# Substitutions in an antibody Fv modelled against a helix-hairpin-helix domain

The target is a helix-hairpin-helix DNA-binding motif class 1 domain-containing protein from unclassified Acidobacteriota, possibly one domain of it: MVNINSASVAELDALPGIGAKTAALIVEYRQKNGPFKKVEELMNVRGIGEKNFLKLKPQLSIGAAKADQAQQPQR

The starting antibody Fv is: VH: EVQLVESGGGLVQPGRSLRLSCAASGFTFSEYYMHWARQVPGKGLEWVSGITGLVGLTEYADSVKGRFAMSRDNAKNSLYLEMNSLRTEDTALYYCAKDIDDDDDTNDRYMDVWGQGTTVTVSS VL: DIQMTQSPSSLSASVGDRVTITCRASQSIYDQLSWYQQKPGKAPKLLINSASTLQSGVPPWFSGSGSGTDFTLTISSLQPEDFATYYCQQNFIFSLTFGQGTKVEIK

Predicted complex (target, then binder):
Amino acid sequence: MVNINSASVAELDALPGIGAKTAALIVEYRQKNGPFKKVEELMNVRGIGEKNFLKLKPQLSIGAAKADQAQQPQR
Amino acid sequence: EVQLVESGGGLVQPGRSLRLSCAASGFTFSEYYMHWARQVPGKGLEWVSGITGLVGLTEYADSVKGRFAMSRDNAKNSLYLEMNSLRTEDTALYYCAKDIDDDDDTNDRYMDVWGQGTTVTVSS
Amino acid sequence: DIQMTQSPSSLSASVGDRVTITCRASQSIYDQLSWYQQKPGKAPKLLINSASTLQSGVPPWFSGSGSGTDFTLTISSLQPEDFATYYCQQNFIFSLTFGQGTKVEIK
């Protein structure tokens, strides 16, 4: 299970169909928009369409929301 | 031929609700993302909301978030916009639009087919 | 949100003129920009996607260029049917935004 709210670019890049550019966009998205509230919100990130998301979904988690919020980046 | 036909527009008082519908034909509706956009008379285009084809993930413009709810019924080839707590600034021509992207690898987000729109007027 | 700023807001031009419309994004959107044409009383028409890719049936005197934050729509020789309002739209993130529009009017 890959936690999309805490995974590094390298961990995200290791996901099927996710390259380094898309992995960086995931991290950028959560830094600017706050943590993902559900895994489906990955489809707001450029390079992650609905069919690819459905293949990834079994491997994804958002983790414990309280723990993820404690790791929120500063401004 | 792809066709999108909006309906449900009309005159409503501020604070009231209205439900727009869009009937789609000529394509496999469930495979495509869909959008609502609007145009205030004398102003430009504004994207309102979008919804993915199968999962039904929605996003909204900040101006309508919390007040509007977009949905789809893939069995009926229909798209809906429930507009609550309407304000005078919501007065616009509302368009239904089809996203070109049925390819989940690129996640393209541009509207290749638009309906003719339905007018919503919010006035006392 | 990504803000899209078009320039100019309006312009007057003659048939045959070269017309240039610019669009600036508040952050990099790579090449993820579309251009639309809208005539009065009509729905918008998609002209260009991915900054520079003309849609089928779009006349060859339209072109788009740019990447990152700065984009240009060029009409190399304005025709009578090209008097319209033009919009850019970023399609990089799913909270789409349009520029405010550029009205191209006959001089």

The site spans target Glu40 to Leu54, two helical stretches joined by a loop, with Leu25 and Lys32 at its edge. Initially, CDR-H2 lies against Met43 and Glu50, while CDR-H3 and VL meet the loop around Arg46. Binder residues are labelled VH or VL and numbered sequentially along each chain; unlabelled residues are the target's.

All structures and effects reported here are model predictions, plausible but untested by experiment. Each mutant is compared with the working design, the best so far, and its substitutions carry forward only where stated.

## 1. VH p.Asp105Glu and VL p.Ile93Val

It would seem that VH p.Asp105Glu with VL p.Ile93Val leaves predicted affinity about where it was. VH Asp105 only grazes Gly47 and Asn52, and the longer glutamate grazes Gly17 instead. The smaller VL Val93 gives up a marginal contact with Asn44. Neither position appears to contribute much in this pose.

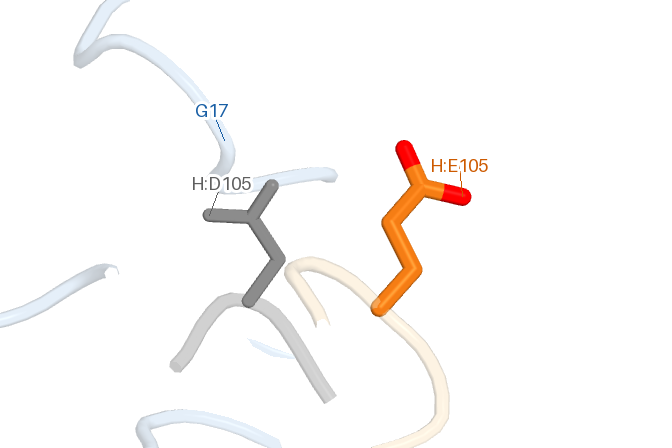
VH p.Asp105Glu near target Gly17, with the old binder overlaid on the new pose, the old side chain gray, the new one orange and the target blue. Here and below, any dashes link polar atoms that lie close in one sampled model; the description keeps to bonds found in a majority of the models.

## 2. VH p.Leu57Phe and VL p.Phe92Leu

The mutant with VH p.Leu57Phe and VL p.Phe92Leu outperforms the working design in predicted binding. In CDR-H2, the broader phenylalanine keeps leucine's contacts with Glu40, Glu41 and Met43 and also reaches Lys38 and Asn44. In CDR-L3, leucine loses the former ring's packing against Leu25 and Arg46, while VL Tyr30 now meets Leu25 and hydrogen-bonds to Glu28. This mutant cannot separate the two effects, and both substitutions carry forward.

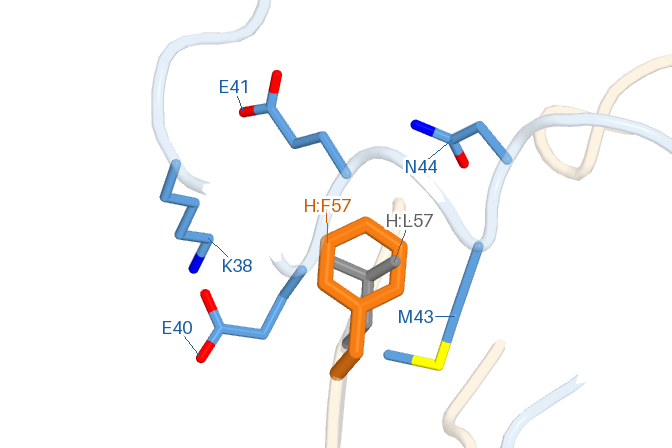
VH p.Leu57Phe with target Lys38, Glu40, Glu41, Met43 and Asn44.

## 3. VH p.Asn107Gly

Modelled here is VH p.Asn107Gly, which appears to enhance binding greatly. The asparagine in CDR-H3 hydrogen-bonds to the backbone of Met43, Val45 and Ile48, whereas glycine only skims the target loop. However, VH Asp105 now rests on Gly49 and bonds to the backbone of Glu50 and Lys51. Glycine probably lets CDR-H3 settle so that this carboxylate caps the start of a helix, where exposed amides favor a negative charge. The substitution carries forward.

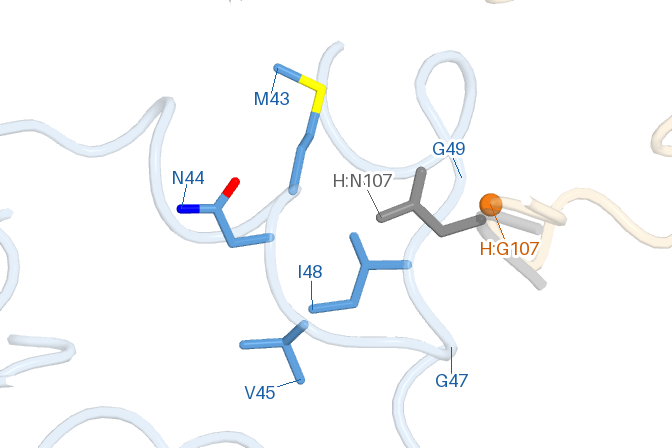
VH p.Asn107Gly with target Met43 to Val45 and Gly47 to Gly49.

## 4. VH p.Thr106Ser and VL p.Gln32Arg

VH p.Thr106Ser with VL p.Gln32Arg is predicted to leave the binder far less able to bind. VH Thr106 hydrogen-bonds along Arg46, Gly47 and Ile48, but serine scarcely reaches them. In CDR-L1, a glutamine that bonds to Arg46 gives way to a like charge. VH Asp105 also loses backbone bonds. Either substitution could be responsible.

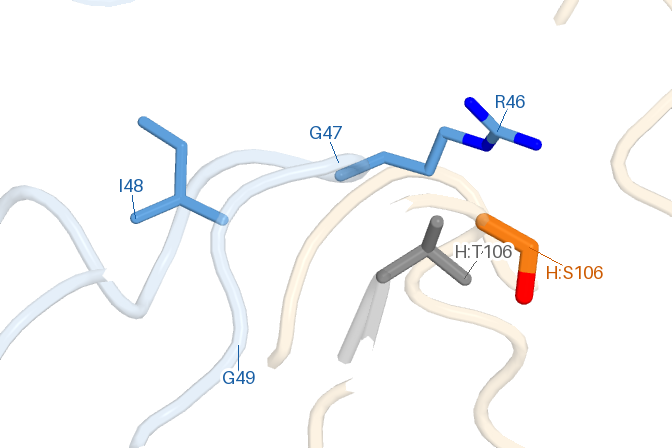
VH p.Thr106Ser with target Arg46, Gly47, Ile48 and Gly49.

## 5. VH p.Thr52Arg

It would seem that VH p.Thr52Arg leaves predicted affinity much lower. The threonine in CDR-H2 sits against Met43 and hydrogen-bonds to Glu50. With arginine, the model finds no reliable binding arrangement. Although its charge complements Glu50, the side chain is probably too long for the space.

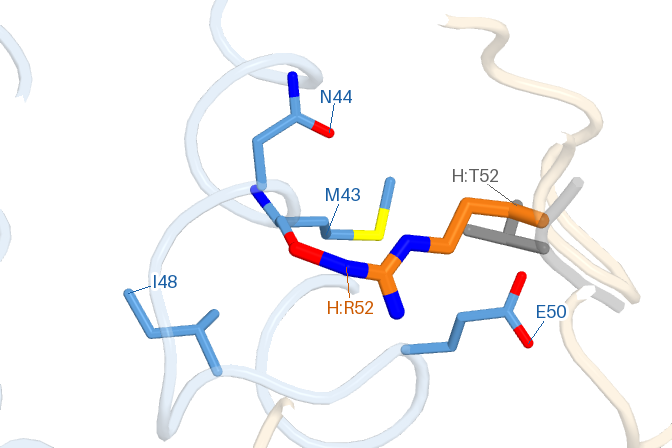
VH p.Thr52Arg with target Met43, Asn44, Ile48 and Glu50.

## 6. VL p.Phe94Tyr

The VL p.Phe94Tyr mutant roughly parallels the working design in predicted binding. Either ring at this CDR-L3 position lies against Asn44, and the added hydroxyl finds no target partner. VH Phe57 loses its own contact with Asn44 at no evident cost.

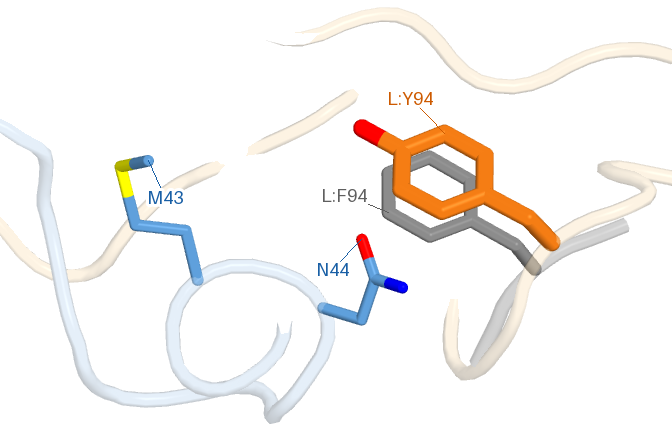
VL p.Phe94Tyr with target Met43 and Asn44.

## 7. VH p.Thr52Met

In the model, VH p.Thr52Met appears to impair binding severely. Methionine contacts Met43 and Glu50 but cannot replace threonine's hydrogen bond. Nearby, VH Val55 leaves Met43 and VH Phe57 leaves Asn44. As with arginine, a long side chain seems to crowd this position.

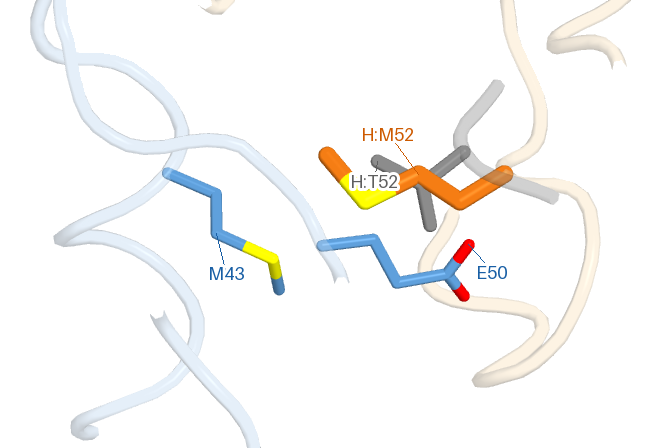
VH p.Thr52Met with target Met43 and Glu50.

## 8. VH p.Gly53Asp and VH p.Asp105Asn

The mutant with VH p.Gly53Asp and VH p.Asp105Asn is expected to be far less able to bind. VH Asp53 keeps the backbone bond to Glu50 but sets a negative charge beside it. The neutral VH Asn105 keeps its backbone bond to Gly49 but loses the capping bonds to Glu50, Lys51 and Asn52. Repulsion and lost capping are both plausible causes.

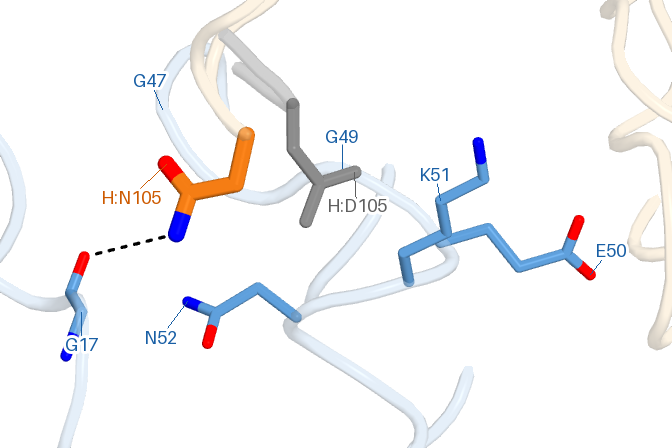
VH p.Asp105Asn with target Gly49, Glu50, Lys51 and Asn52.

## 9. VH p.Phe29Leu and VL p.Leu92Ser

It would seem that VH p.Phe29Leu with VL p.Leu92Ser leaves predicted affinity much lower. VL Leu92 lies against Leu25 in the working design, and serine exchanges that hydrophobic contact for a backbone bond to Arg46. Neither residue at VH 29 makes lasting contact with the target, though the ring may support CDR-H1 from within. The loss cannot be assigned to either alone.

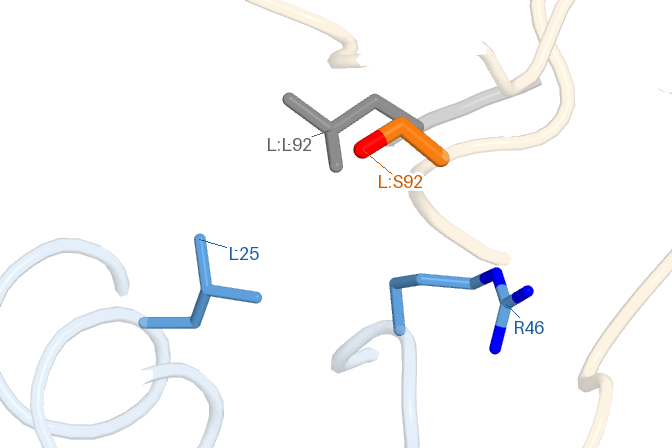
VL p.Leu92Ser with target Leu25 and Arg46.

## 10. VH p.Asp105His

The VH p.Asp105His mutant substantially underperforms the working design in predicted binding. Aspartate bonds to the backbone from Gly49 to Asn52, while the bulkier histidine only brushes Gly49. The position tolerated glutamate when it was barely engaged, but in the reseated loop it seems to need a short, negatively charged cap.

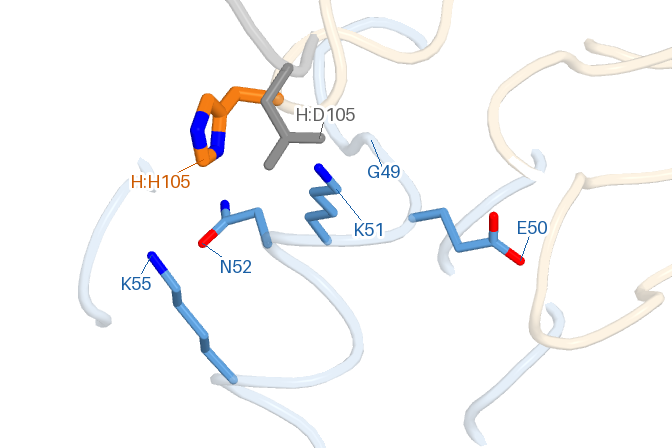
VH p.Asp105His with target Gly49 to Asn52 and Lys55.

## 11. VH p.Thr52Lys and VL p.Phe94Leu

Modelled together, VH p.Thr52Lys and VL p.Phe94Leu appear to impair binding severely. They replace the threonine that bonds to Glu50 and the ring against Asn44, and no dependable pose results. Lysine fits the pattern of long side chains at VH 52, but the effect of VL Leu94 remains unknown.

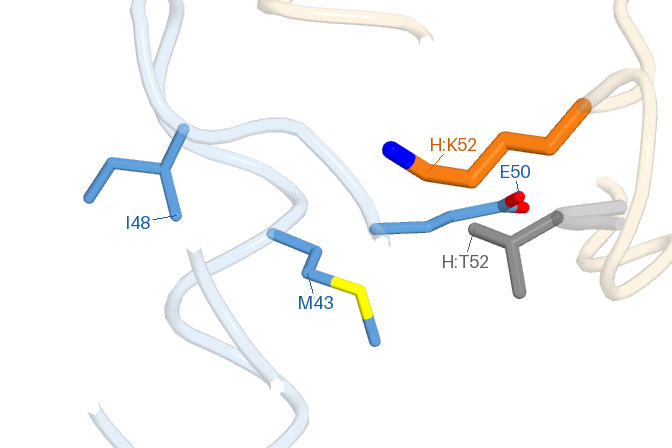
VH p.Thr52Lys with target Met43, Ile48 and Glu50.

## 12. VH p.Phe57Leu

The reversion VH p.Phe57Leu is predicted to leave the binder far less able to bind. Leucine holds Glu40 and Met43 but loses Lys38, Glu41 and Asn44. This isolates the value of phenylalanine in the working design, probably as a flat cover for Met43 and the aliphatic parts of the surrounding polar side chains.

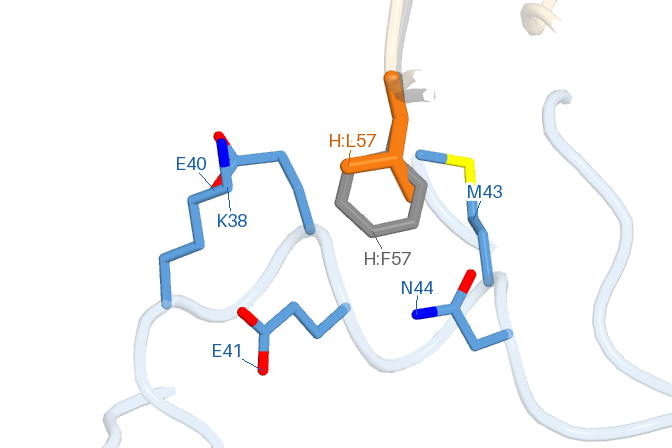
VH p.Phe57Leu with target Lys38, Glu40, Glu41, Met43 and Asn44.

## 13. VH p.Phe57Tyr and VH p.Asp102Tyr

It would seem that VH p.Phe57Tyr with VH p.Asp102Tyr leaves predicted affinity much lower. VH Tyr57 keeps phenylalanine's contacts and adds a hydrogen bond to Asn44. In CDR-H3, VH Tyr102 bonds to Lys51, where aspartate only grazed Gly49. However, VH Asp105 loses its bonds to Glu50 and Lys51. The new contacts apparently cannot offset a disturbed cap, whichever tyrosine causes it.

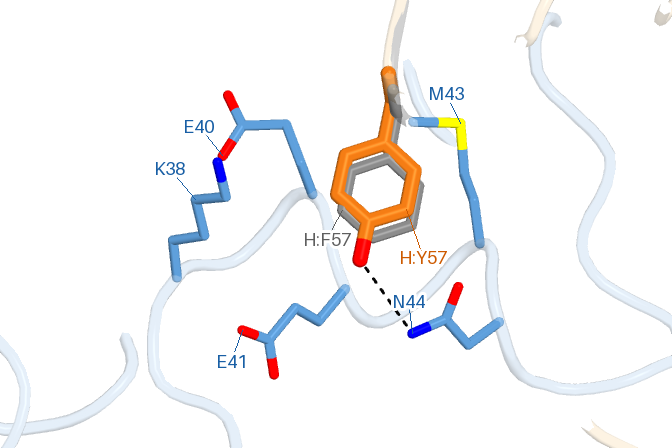
VH p.Phe57Tyr with target Lys38, Glu40, Glu41, Met43 and Asn44.

## 14. VL p.Asn91His

The VL p.Asn91His mutant underperforms the working design in predicted binding. Asparagine lies just within reach of Arg46, and histidine makes no lasting target contact. VH Thr106 loses contacts with Arg46, Gly47 and Ile48, suggesting that the larger CDR-L3 residue displaces CDR-H3.

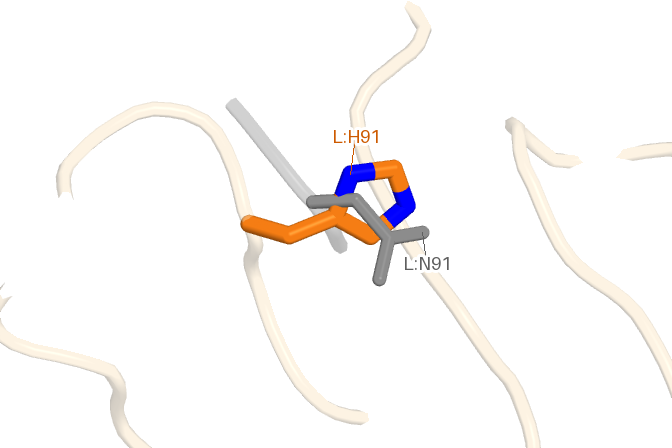
Close-up of VL p.Asn91His, with no target residue near enough to be drawn.

## 15. VH p.Leu54Ile

Modelled here is VH p.Leu54Ile, which appears to enhance binding. Isoleucine keeps the backbone bond to Glu50 and gives up leucine's packing against it. The contacts do not explain the gain, though β-branching might steady CDR-H2. The substitution carries forward.

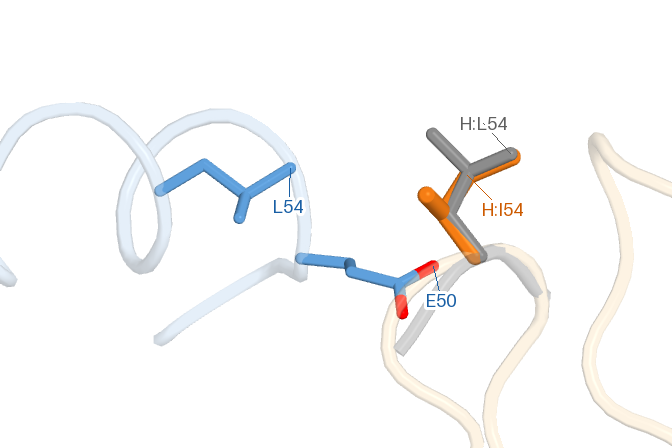
VH p.Leu54Ile with target Glu50 and Leu54.

## 16. VH p.Arg109His

VH p.Arg109His is expected to leave the binder far less able to bind. The arginine in CDR-H3 hydrogen-bonds to the backbone of Met43 and Asn44 and lies against Arg46. Histidine, probably too short, loses these contacts, and VH Asp105 and VH Thr106 also lose bonds. Arginine's reach seems to outweigh the like charge beside it.

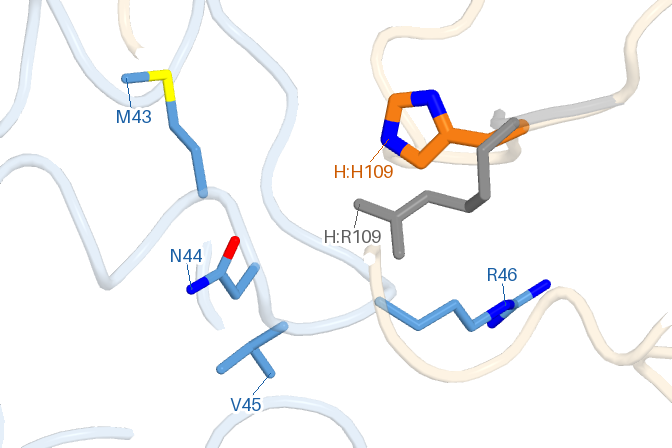
VH p.Arg109His with target Met43, Asn44, Val45 and Arg46.

## 17. VL p.Gln32Arg

It would seem that VL p.Gln32Arg alone leaves predicted affinity much lower. Arginine still contacts Arg46 but replaces glutamine's hydrogen bond with likely repulsion, and VH Asp105 loses contacts with Gly49 and Glu50. This substitution could account for the loss in mutant 4, leaving the effect of VH Ser106 unresolved.

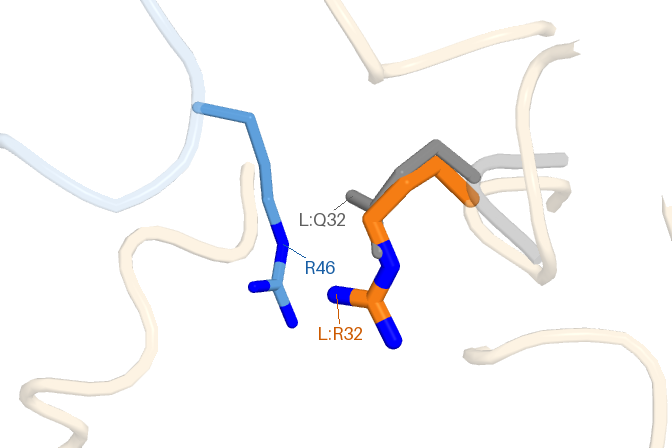
VL p.Gln32Arg with target Arg46.

## 18. VH p.Asp102Leu

The VH p.Asp102Leu mutant underperforms the working design in predicted binding. Aspartate only brushes Gly49, and leucine has no lasting target contact. As in the mutant with tyrosine here, VH Asp105 loses its bond to Glu50, so VH Asp102 may help to shape CDR-H3.

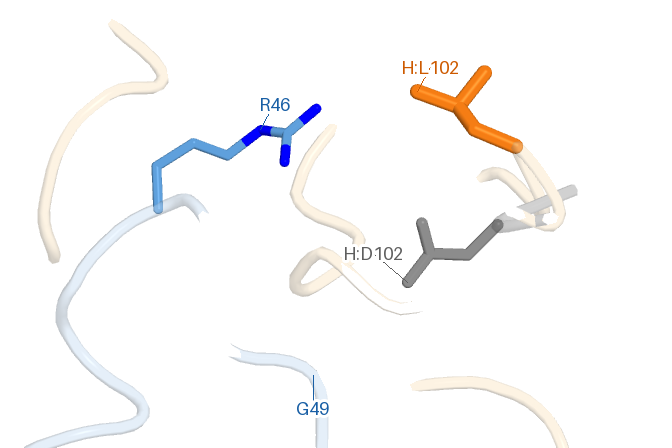
VH p.Asp102Leu with target Arg46 and Gly49.

## Final design and target preferences

The best design is mutant 15, which carries VH p.Leu54Ile, VH p.Leu57Phe, VH p.Asn107Gly and VL p.Phe92Leu. It has a confidently modelled interface and is predicted to bind far better than the starting Fv.

Its sequence is: VH: EVQLVESGGGLVQPGRSLRLSCAASGFTFSEYYMHWARQVPGKGLEWVSGITGIVGFTEYADSVKGRFAMSRDNAKNSLYLEMNSLRTEDTALYYCAKDIDDDDDTGDRYMDVWGQGTTVTVSS VL: DIQMTQSPSSLSASVGDRVTITCRASQSIYDQLSWYQQKPGKAPKLLINSASTLQSGVPPWFSGSGSGTDFTLTISSLQPEDFATYYCQQNLIFSLTFGQGTKVEIK

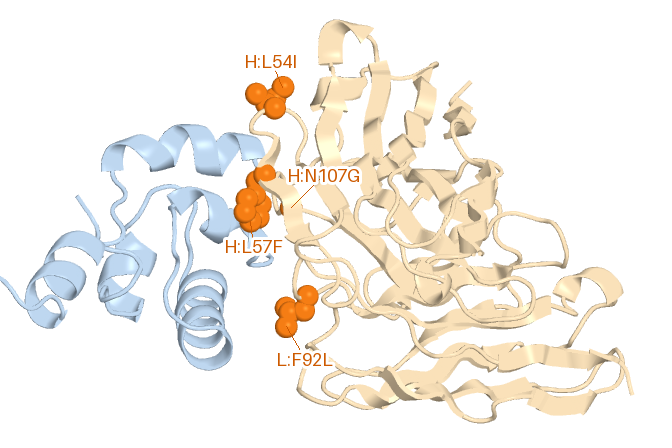
The final complex, with the target pale blue, the binder pale orange and the side chains that differ from the start as orange spheres.

In CDR-H2, the predictions favor a compact hydrogen-bonding threonine at VH 52, isoleucine at VH 54 and phenylalanine at VH 57. Backbone bonds from VH 53 to 55 hold Glu50, while VH Val55 covers Met43, Phe53 and Leu54.

In CDR-H3, they favor bonds to the target's exposed backbone. VH Asp105 caps the helix at Glu50, apparently enabled by VH Gly107, while VH Thr106 follows the loop and VH Arg109 reaches Met43 and Asn44. Arg46 is met by a salt bridge from VH Asp108 and a neutral partner in VL Gln32. At the edge, VL Tyr30 and VL Leu92 cover Leu25, and either phenylalanine or tyrosine serves at VL 94.

The predictions disfavor long side chains at VH 52, a positive charge at VL 32, and loss of the cap at VH 105 or the arginine at VH 109. They also favor retaining the small polar residues VH Asp102 and VL Asn91, which hardly contact the target but appear to keep CDR-H3 in place.